Biochemist: Which surface of the target does the binder cover?

Structural biologist: We are looking at a largely helical surface of an InsJ-like helix-turn-helix protein of insertion element IS150, from Actinomycetes. Every structure and outcome here is computed, with no binding measured.

Biochemist: The target sequence is: MAKPTKKPYSFEFKARAVRRCLAGESKTDLAQELGLSTPKLLESWVRTYRNEGEEGLRPKRRGRPPRRAEGTADAPSELEKLRRENEYLAAENAYLKKLRALREQGHQ

The starting antibody Fv, numbered sequentially along each chain, is: VH: QVQLQQSGAELVKPGASVKLSCKASGYTFTSYFLYWVKQRPGQGLEWIGEIAPKFGITNFNEKFKSKATLTVDKSSSTAYMQLSSLTSEDSAVYYCTRARRRGYWGQGTLVTVSA VL: DIQMTQSPASLSVSVGETVTITCRASENINNDLAWYQQKQGKSPQLLVYAASKLADGVPSRFSGSGSGTQYSLKINSLQSEDFGSYYCQHTWNLPFTFGGGTKLEIK

The two are predicted to dock like this:
């Protein structure tokens, strides 16, 4: 079985491919056109976009767990997922504060 | 905190159209799909369709393709659903929701179609 | 379209009992399944996503399980606030259909 290519797919490439899938283009035809090993890769990108938004398509920044003093023996991937989600929620919260401030200015 | 604030109840005549709104706050509006869901009194949930606000791309359940039109206004972070050619079958509560693993829903808008 | 067959349609139980609600998909949905609770007059609220992951703030007496085409929501030691309607929904392929719902009533 042929090994998939190792080249990283940029955010812009994935986002453009996702847009074309959402517009109704065949995933099989699109995968062939784009030189992807399987349409399942496109399917996974679309599902990620639907579940996590466009930020899910960006390259994941590799980080270390914030602390290991708690004695957690395993779960580095779980801690990375939770930390990333926390950062995302913090960004959402900051966005809400900005949006609220703009509305209150608009109503004055 | 993520909030989806929907417009108030509508009482409309058969054959008319109505435009419902869903104002989003607490997140980057253009980064997530918005879905619309119908619930007739005492009945289950039906998925109407979706819009990707960044692209303006919509997809519909075939049942609603000729009934509903989905749009957004990015500058106000507001999604809209217009329902056309209303009949009594369209009397329902309509929800907007952001598709994400935390799943946030608007409070719903009651539409009553009455002669 | 993927059909979601949810059972039972209704269930009459007492506080403290354990219940299981099931949802069967007409094809493999690869754990892209959510469970919602809807109390009378309120919006649905997410209980479980990705088949088995609890949403934030959901009590641990709720649990989701399953894979492929067969999924379940289990509620251990029912509380009075758990009565209402429950829906599954797949988010695998368009359209994202819901199960028919389960009405959970006090016996």
């Amino acid at each position: 079985m042929a090994k998939p290519t190792k080249k990283p797919y940029s955010f812009e490439f994935k986002a453009r491919a996702v847009r074309r899938c959402l517009a109704g283009e065949s995933k099989t035809d699109l995968a062939q056109e784009l030189g992807l090993s399987t349409p399942k890769l496109l399917e996974s990108w679309v599902r990620t976009y639907r579940n996590e938004g466009e930020e899910g398509l960006r390259p994941k920044r590799r980080g270390r767990p914030p602390r290991r003093a708690e004695g957690t023996a395993d779960a580095p991937s779980e801690l990375e997922k939770l930390r990333r989600e926390n950062e995302y929620l913090a960004a959402e919260n900051a966005y809400l504060k900005k949006l609220r401030a703009l509305r209150e200015q608009g109503h004055q | 905190q993520v909030q989806l604030q929907q417009s108030g109840a509508e009482l409309v005549k058969p054959g008319a159209s109505v435009k419902l709104s869903c104002k989003a706050s607490g997140y980057t509006f253009t980064s997530y799909f918005l879905y619309w869901v119908k619930q007739r009194p005492g009945q289950g949930l039906e998925w109407i369709g979706e819009i990707a606000p960044k692209f303006g791309i919509t997809n519909f359940n075939e049942k609603f393709k000729s009934k509903a039109t989905l749009t957004v206004d990015k500058s106000s972070s507001t999604a809209y659903m217009q329902l056309s050619s209303l009949t009594s079958e369209d009397s329902a509560v309509y929800y907007c929701t952001r598709a994400r693993r935390r799943g946030y829903w608007g409070q719903g808008t009651l539409v009553t179609v009455s002669a | 379209d993927i059909q979601m067959t949810q059972s039972p349609a209704s269930l009459s139980v007492s506080v403290g009992e354990t219940v299981t609600i099931t949802c069967r998909a007409s094809e493999n949905i690869n754990n892209d399944l959510a469970w919602y609770q809807q109390k009378q007059g309120k919006s649905p609220q997410l209980l479980v996503y990705a088949a088995s992951k609890l949403a934030d703030g959901v009590p641990s007496r709720f649990s989701g399980s399953g894979s492929g085409t067969q999924y379940s929501l289990k509620i251990n030691s029912l509380q009075s606030e758990d009565f209402g309607s429950y829906y599954c929904q797949h988010t695998w392929n368009l359209p994202f259909t819901f199960g028919g719902g389960t009405k959970l009533e006090i016996k």

Where does it sit?

Structural biologist: This initial baseline has no reliable placement, so its residues have no assignable contacts.

Biochemist: Take tryptophan in place of heavy Thr28, Glu50 and Arg102, and aspartate in place of light Trp92. Is attachment predicted to improve?

Structural biologist: No, it worsens. The placement stays uncertain, leaving no contacts to explain why.

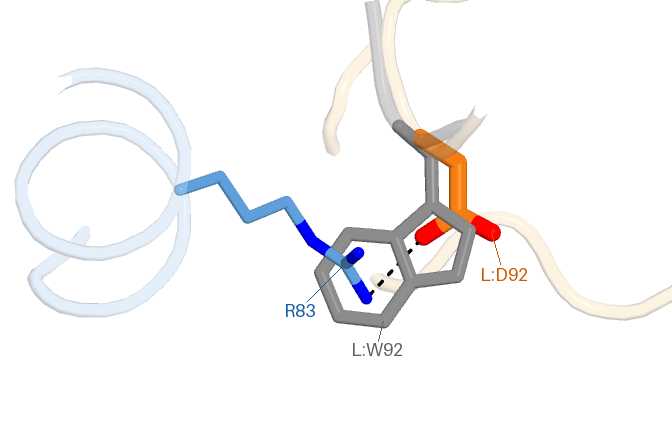
Aspartate in place of light Trp92 near target Arg83, with old side chains gray, new ones orange and target residues blue. Each close-up shows one of several predicted models, with close polar atoms joined by dashes; the text counts only contacts that most of the models share.

Biochemist: Do glutamate in place of heavy Phe55 and Arg101, serine in place of heavy Arg100 and glutamine in place of light Leu94 weaken predicted binding?

Structural biologist: Yes. These loops become more negative, but no dependable interface emerges.

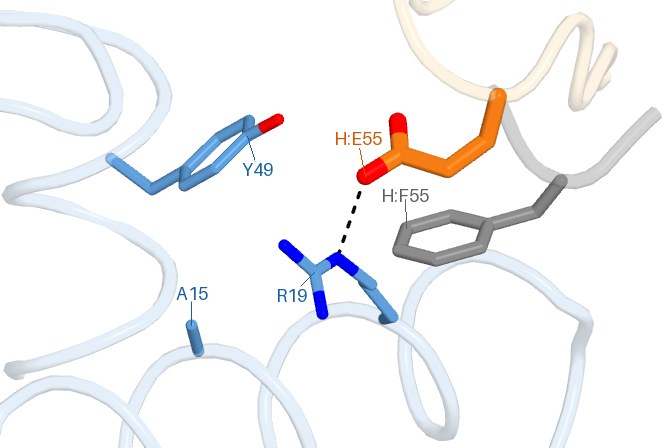
Glutamate in place of heavy Phe55, with target Ala15, Arg19 and Tyr49.

Biochemist: Would valine in place of heavy Tyr32, isoleucine in place of heavy Asn59 and glutamate in place of light Phe96 bind less well?

Structural biologist: Yes, less well in the prediction, and the binder remains unsettled.

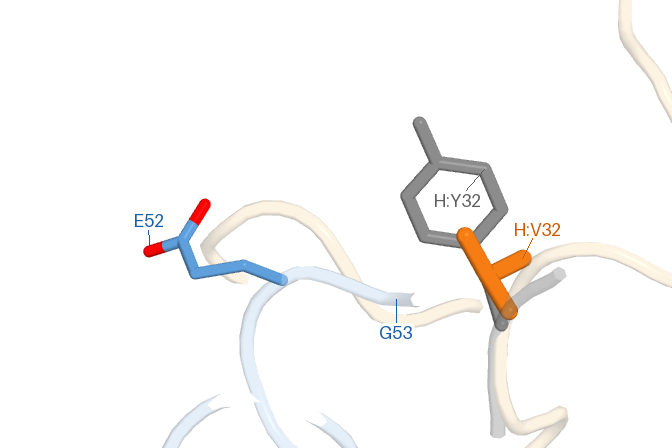
Valine in place of heavy Tyr32, with target Glu52 and Gly53.

Biochemist: Try histidine in place of heavy Ser31, tryptophan in place of heavy Arg102, serine in place of light Trp92 and glutamine in place of light Leu94. Better attachment?

Structural biologist: No, predicted attachment is poorer, with no trustworthy contacts.

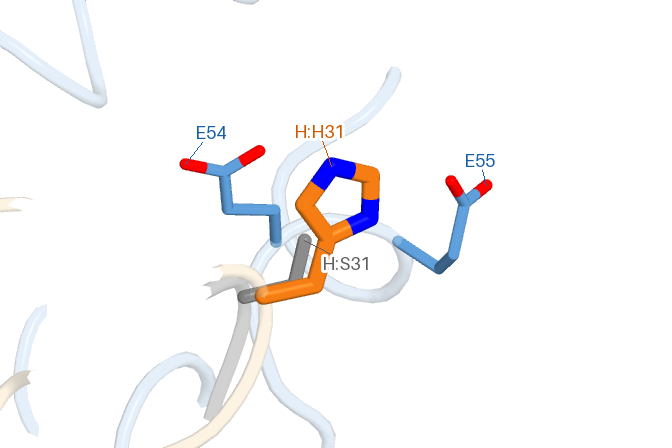
Histidine in place of heavy Ser31, with target Glu54 and Glu55.

Biochemist: Do valine in place of heavy Tyr35 and threonine in place of heavy Arg101 make a weaker binder?

Structural biologist: No, predicted binding is about unchanged, so the baseline stays. Thr101 does rest against target Asn51 and hydrogen-bond to its backbone, while Val35 makes no lasting contact.

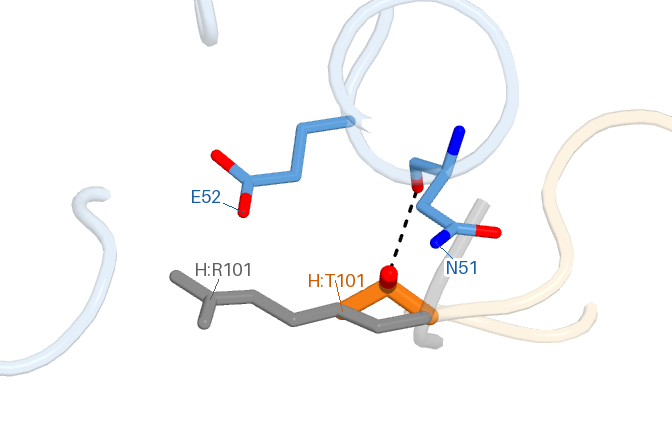
Threonine in place of heavy Arg101, with target Asn51 and Glu52.

Biochemist: Would leucine in place of heavy Phe55 and glutamate in place of heavy Arg98 bind less well?

Structural biologist: Yes, the prediction is worse, with no settled interface to show why.

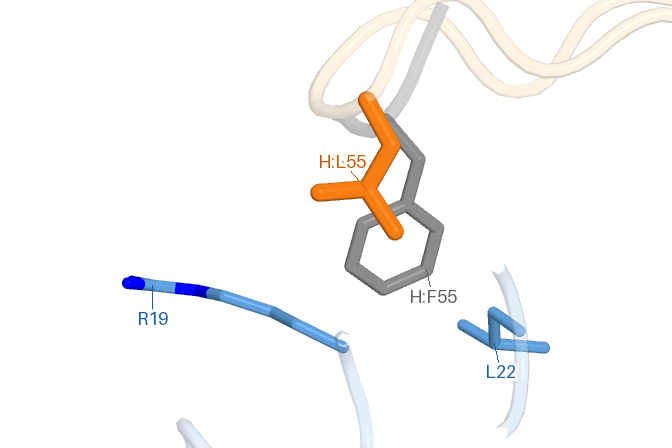
Leucine in place of heavy Phe55, with target Arg19 and Leu22.

Biochemist: With serine in place of heavy Thr28, leucine in place of heavy Phe55 and phenylalanine in place of light Asn93, does it attach better?

Structural biologist: No, it is expected to attach less well, and its position is unresolved.

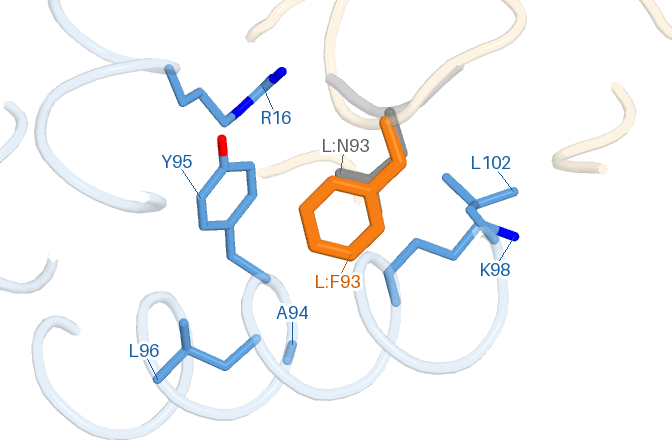
Phenylalanine in place of light Asn93, with target Arg16, Tyr95 and Lys98.

Biochemist: Consider alanine in place of heavy Gly26, arginine in place of heavy Tyr35, threonine in place of heavy Glu50 and leucine in place of light Phe96. Weaker?

Structural biologist: Yes, weaker as modelled, again without a credible placement.

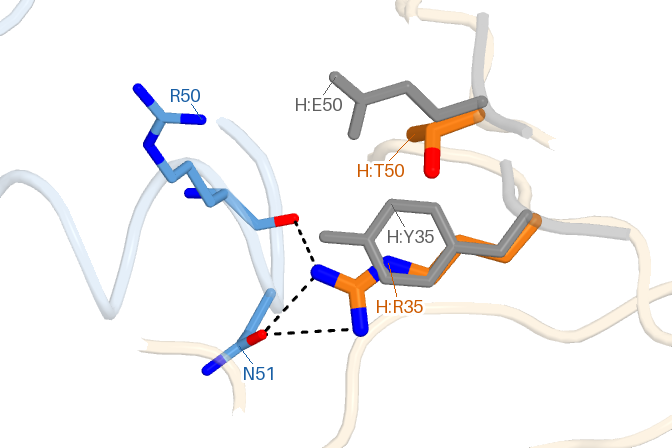
Arginine in place of heavy Tyr35 and threonine in place of heavy Glu50, with target Arg50 and Asn51.

Biochemist: Would serine in place of heavy Ala99 and asparagine in place of heavy Arg100, in CDR-H3, bind less well?

Structural biologist: No, predicted binding is far better, and this becomes the baseline. Ser99 grazes target Arg50 and Asn51, and Asn100 brushes Asn51. Such light contacts explain little, though removing a bulky positive charge may help the loop approach this arginine-bearing patch.

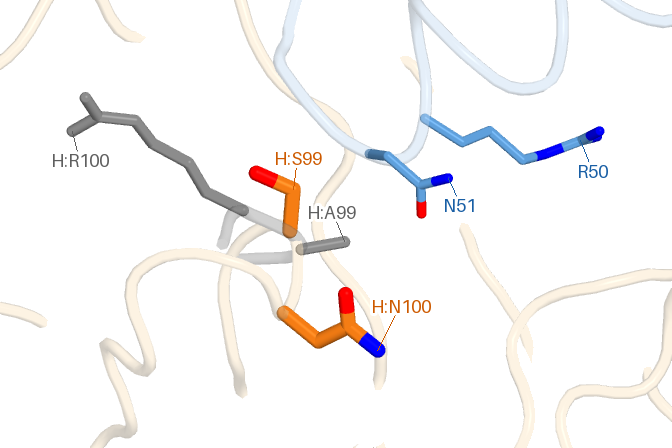
Serine in place of heavy Ala99 and asparagine in place of heavy Arg100, with target Arg50 and Asn51.

Biochemist: What about tyrosine in place of heavy Ser31 and Phe55, and glycine in place of heavy Lys54? Better attachment?

Structural biologist: In the baseline, Ser31 hydrogen-bonds to target Glu54, Lys54 forms a salt bridge with it, and Phe55 lies against target Arg19, Leu22 and Tyr49. Predicted attachment becomes far worse, and the placement dissolves. Losing the polar grip on Glu54 may contribute.

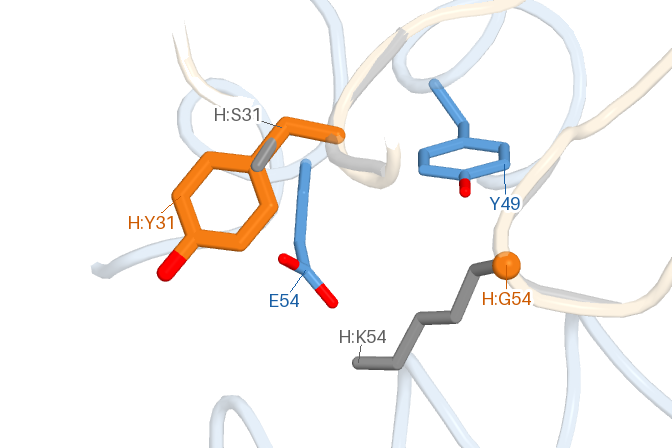
Tyrosine in place of heavy Ser31 and glycine in place of heavy Lys54, with target Tyr49 and Glu54.

Biochemist: Do serine in place of heavy Phe55, glycine in place of light Asp32, proline in place of light Trp92 and leucine in place of light Phe96 weaken it?

Structural biologist: Besides the Phe55 contacts, Asp32 skims target Arg47 and Asn51, Trp92 covers and hydrogen-bonds to Arg47, and Phe96 leans on target Arg50. Predicted binding is far weaker, with no reliable pose. Stripping aromatic rings probably removes broad surfaces that suit arginine's flat end.

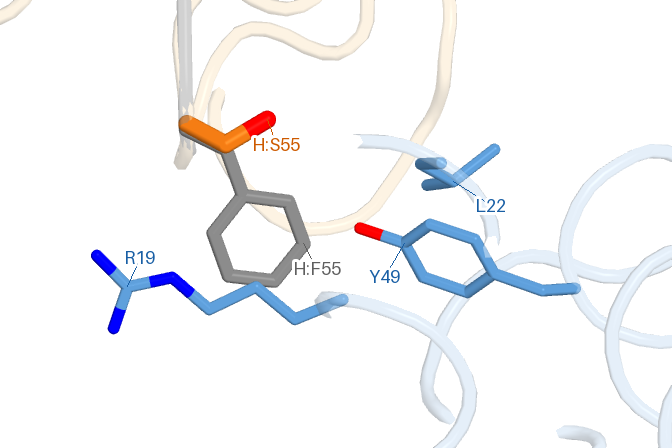
Serine in place of heavy Phe55, with target Arg19, Leu22 and Tyr49.

Biochemist: Would alanine in place of heavy Phe33, aspartate in place of heavy Ala52 and serine in place of light Thr91 bind less well?

Structural biologist: Phe33 contacts target Leu22, Tyr49 and Arg50, while Ala52 just reaches Leu22 and Thr91 grazes target Asn51. The variant is predicted to bind better and becomes the baseline.

The binder shifts. Ala33 meets Tyr49 with a backbone hydrogen bond, Asp52 forms a salt bridge with target Arg19 and hydrogen-bonds to Tyr49, and Ser91 hydrogen-bonds to Asn51. Heavy Lys54 loses its bridge to Glu54, and heavy Phe55 leaves Leu22 and Tyr49. The small alanine may make room for the aspartate's pairing, but no mutation is tested alone.

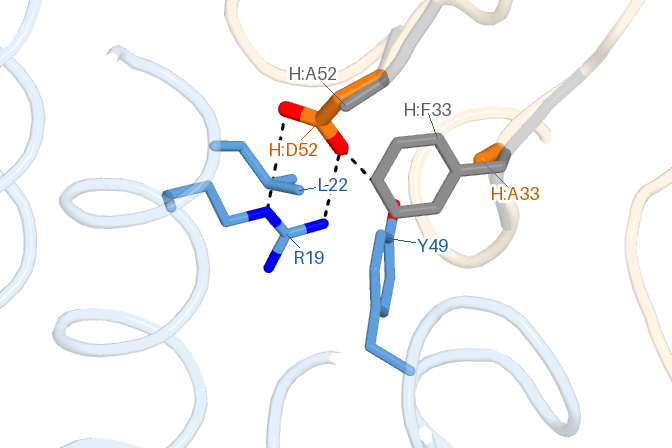
Alanine in place of heavy Phe33 and aspartate in place of heavy Ala52, with target Arg19, Leu22 and Tyr49.

Biochemist: In the heavy chain, take serine in place of Thr58, phenylalanine in place of Arg98, proline in place of Asn100 and tyrosine in place of Arg101. Does it attach better?

Structural biologist: Thr58 and Arg98 have no steady partners, and Asn100 brushes target Asn51. Arg101 bonds backbone to backbone with Asn51 and forms a salt bridge with target Glu52. Predicted attachment improves, making this the baseline.

Pro100 nestles against Asn51, and Tyr101 keeps the backbone bond and packing while giving up the bridge. Ser58 grazes target Lys98, Phe98 has no steady contact, and heavy Lys54 regains Glu54. A stiffer, less positive loop may fit better.

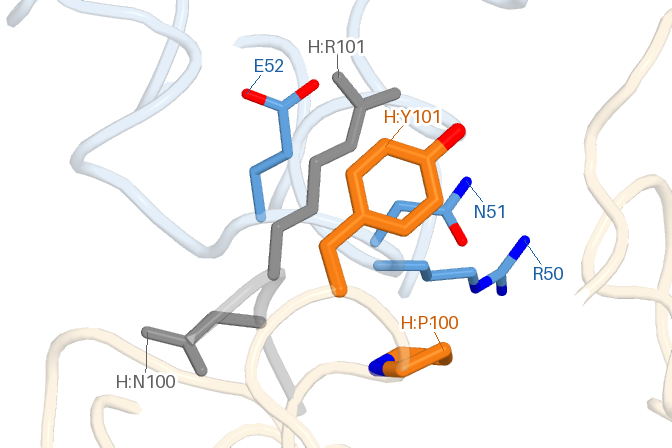
Proline in place of heavy Asn100 and tyrosine in place of heavy Arg101, with target Arg50, Asn51 and Glu52.

Biochemist: Do arginine in place of heavy Tyr32, phenylalanine in place of heavy Ile57, leucine in place of heavy Tyr101 and methionine in place of light Phe96 weaken it?

Structural biologist: Tyr32 covers target Glu52 and Gly53, and Ile57 meets target Arg19, Leu22, Ala23 and Tyr95. Tyr101 holds Asn51, and Phe96 lies on Arg50. Predicted binding is far weaker.

Phe57 and Met96 keep the old partners, and Arg32 bonds to Glu52's backbone. However, Leu101 and light Ser91 lose their backbone bonds to Asn51, and hydrogen bonds to target Glu54 and Arg47 disappear. That frayed network probably matters.

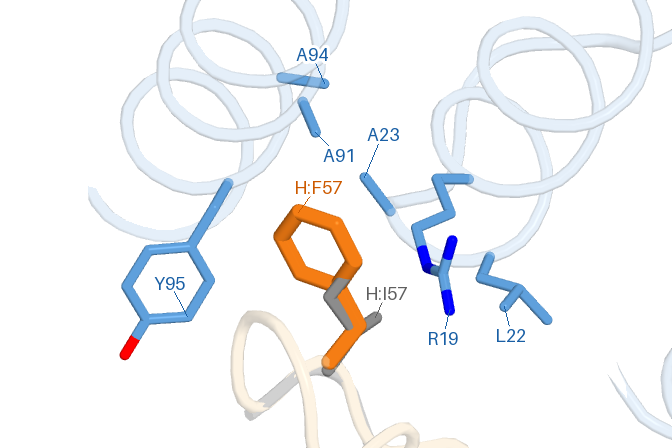
Phenylalanine in place of heavy Ile57, with target Arg19, Leu22, Ala23 and Tyr95.

Biochemist: Would tryptophan in place of heavy Tyr32 and glutamine in place of heavy Phe55 bind less well?

Structural biologist: Tyr32 sits as described, while Phe55 rests on target Arg19 and bonds through its backbone to target Tyr95. Predicted binding is worse. Trp32 additionally reaches target Gly71, but Gln55 loses the Tyr95 bond. The binder shifts, and heavy Tyr35, Pro100 and Tyr101 lose contacts with target Arg50 and Asn51, which may outweigh the added reach.

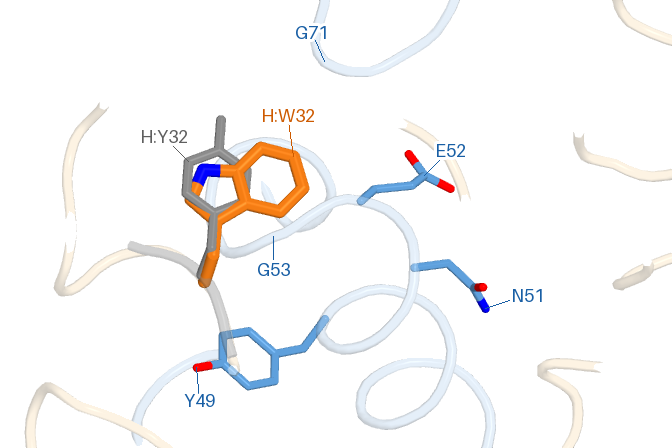
Tryptophan in place of heavy Tyr32, with target Glu52, Gly53 and Gly71.

Biochemist: Try lysine in place of heavy Ser31, tryptophan in place of heavy Tyr32, tyrosine in place of heavy Phe55 and threonine in place of light Ser91. Better attachment?

Structural biologist: Ser31 hydrogen-bonds to target Glu54 and Ser91 to target Asn51, with the rings placed as before. Predicted attachment is worse.

Lys31 trades the side-chain bond for a salt bridge to target Glu55, but approaches the like-charged target Arg58. Tyr55 reaches target Glu92 and Leu96 yet loses the Tyr95 bond, while Thr91 preserves serine's bonds. Heavy Tyr35 again loses Arg50's backbone, so the bulkier Trp32 may be disturbing its neighbours.

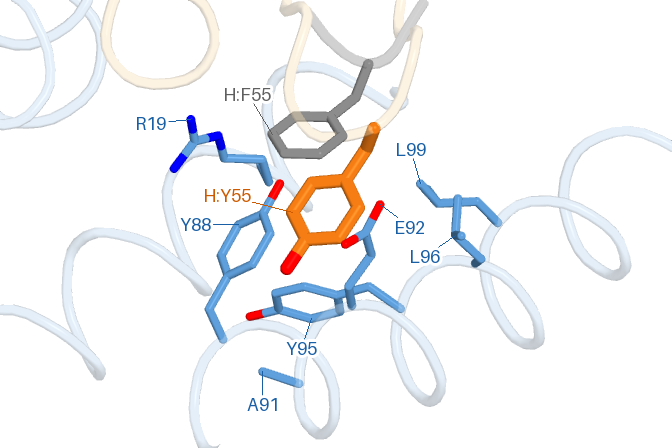
Tyrosine in place of heavy Phe55, with target Arg19, Glu92, Tyr95 and Leu96.

Biochemist: Do tryptophan in place of heavy Pro100, threonine in place of light Asp32 and valine in place of light Tyr49 make a weaker binder?

Structural biologist: Pro100 fits against target Asn51, Asp32 skims Arg47 and Asn51, and the framework residue Tyr49 has no steady contact. The variant is predicted to be far weaker. The binder moves, Trp100 only brushes Asn51, and neither light-chain replacement engages the target. The large ring may not fit where proline does.

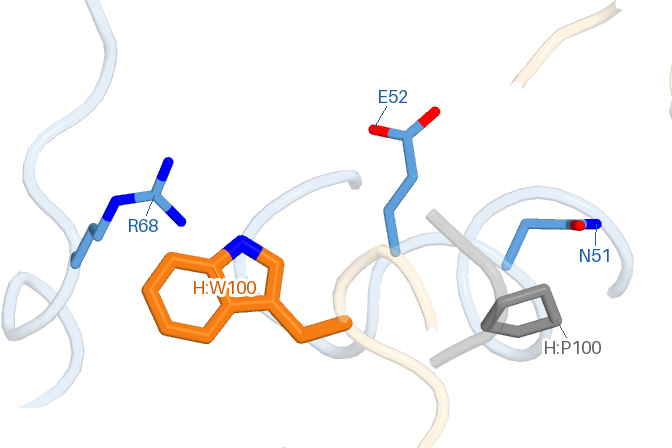
Tryptophan in place of heavy Pro100, with target Asn51, Glu52 and Arg68.

Biochemist: Which design is best overall?

Structural biologist: The one with heavy Ala33, Asp52, Ser58, Phe98, Ser99, Pro100 and Tyr101, and light Ser91. It has a confidently modelled interface and is predicted to bind far better than the start.

Its sequence is: VH: QVQLQQSGAELVKPGASVKLSCKASGYTFTSYALYWVKQRPGQGLEWIGEIDPKFGISNFNEKFKSKATLTVDKSSSTAYMQLSSLTSEDSAVYYCTFSPYRGYWGQGTLVTVSA VL: DIQMTQSPASLSVSVGETVTITCRASENINNDLAWYQQKQGKSPQLLVYAASKLADGVPSRFSGSGSGTQYSLKINSLQSEDFGSYYCQHSWNLPFTFGGGTKLEIK

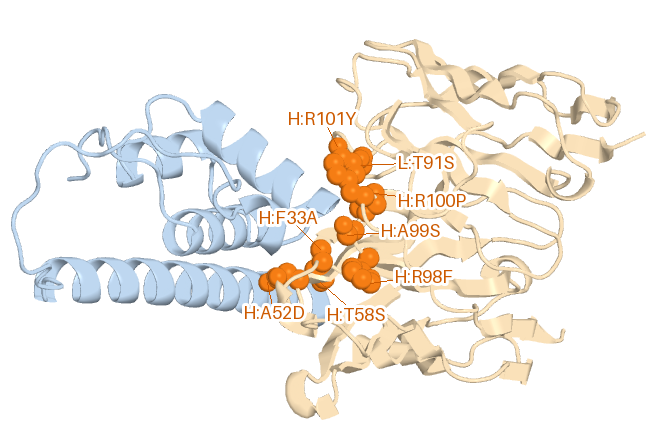
The final complex, target pale blue and binder pale orange, with changed side chains as orange spheres.

Biochemist: What does this target want from a binder?

Structural biologist: The predictions favor hydrogen bonds around target Asn51, from small heavy Ser99 and light Ser91 and the backbone of heavy Tyr101, with compact Pro100 alongside. Target arginines suit acidic or aromatic partners: heavy Asp52 and Phe55 for Arg19, heavy Glu50 and light Phe96 for Arg50, and light Trp92 for Arg47. Small heavy Ala33 meets target Tyr49, hydrophobic heavy Ile57 covers target Leu22, and heavy Ser31 and Lys54 hold target Glu54.

They disfavor extra bulk at heavy positions 31, 32 and 100, stripping the aromatic rings around the arginines, and loosening the bonds to Asn51. Since mutations come in groups, each preference is an inference.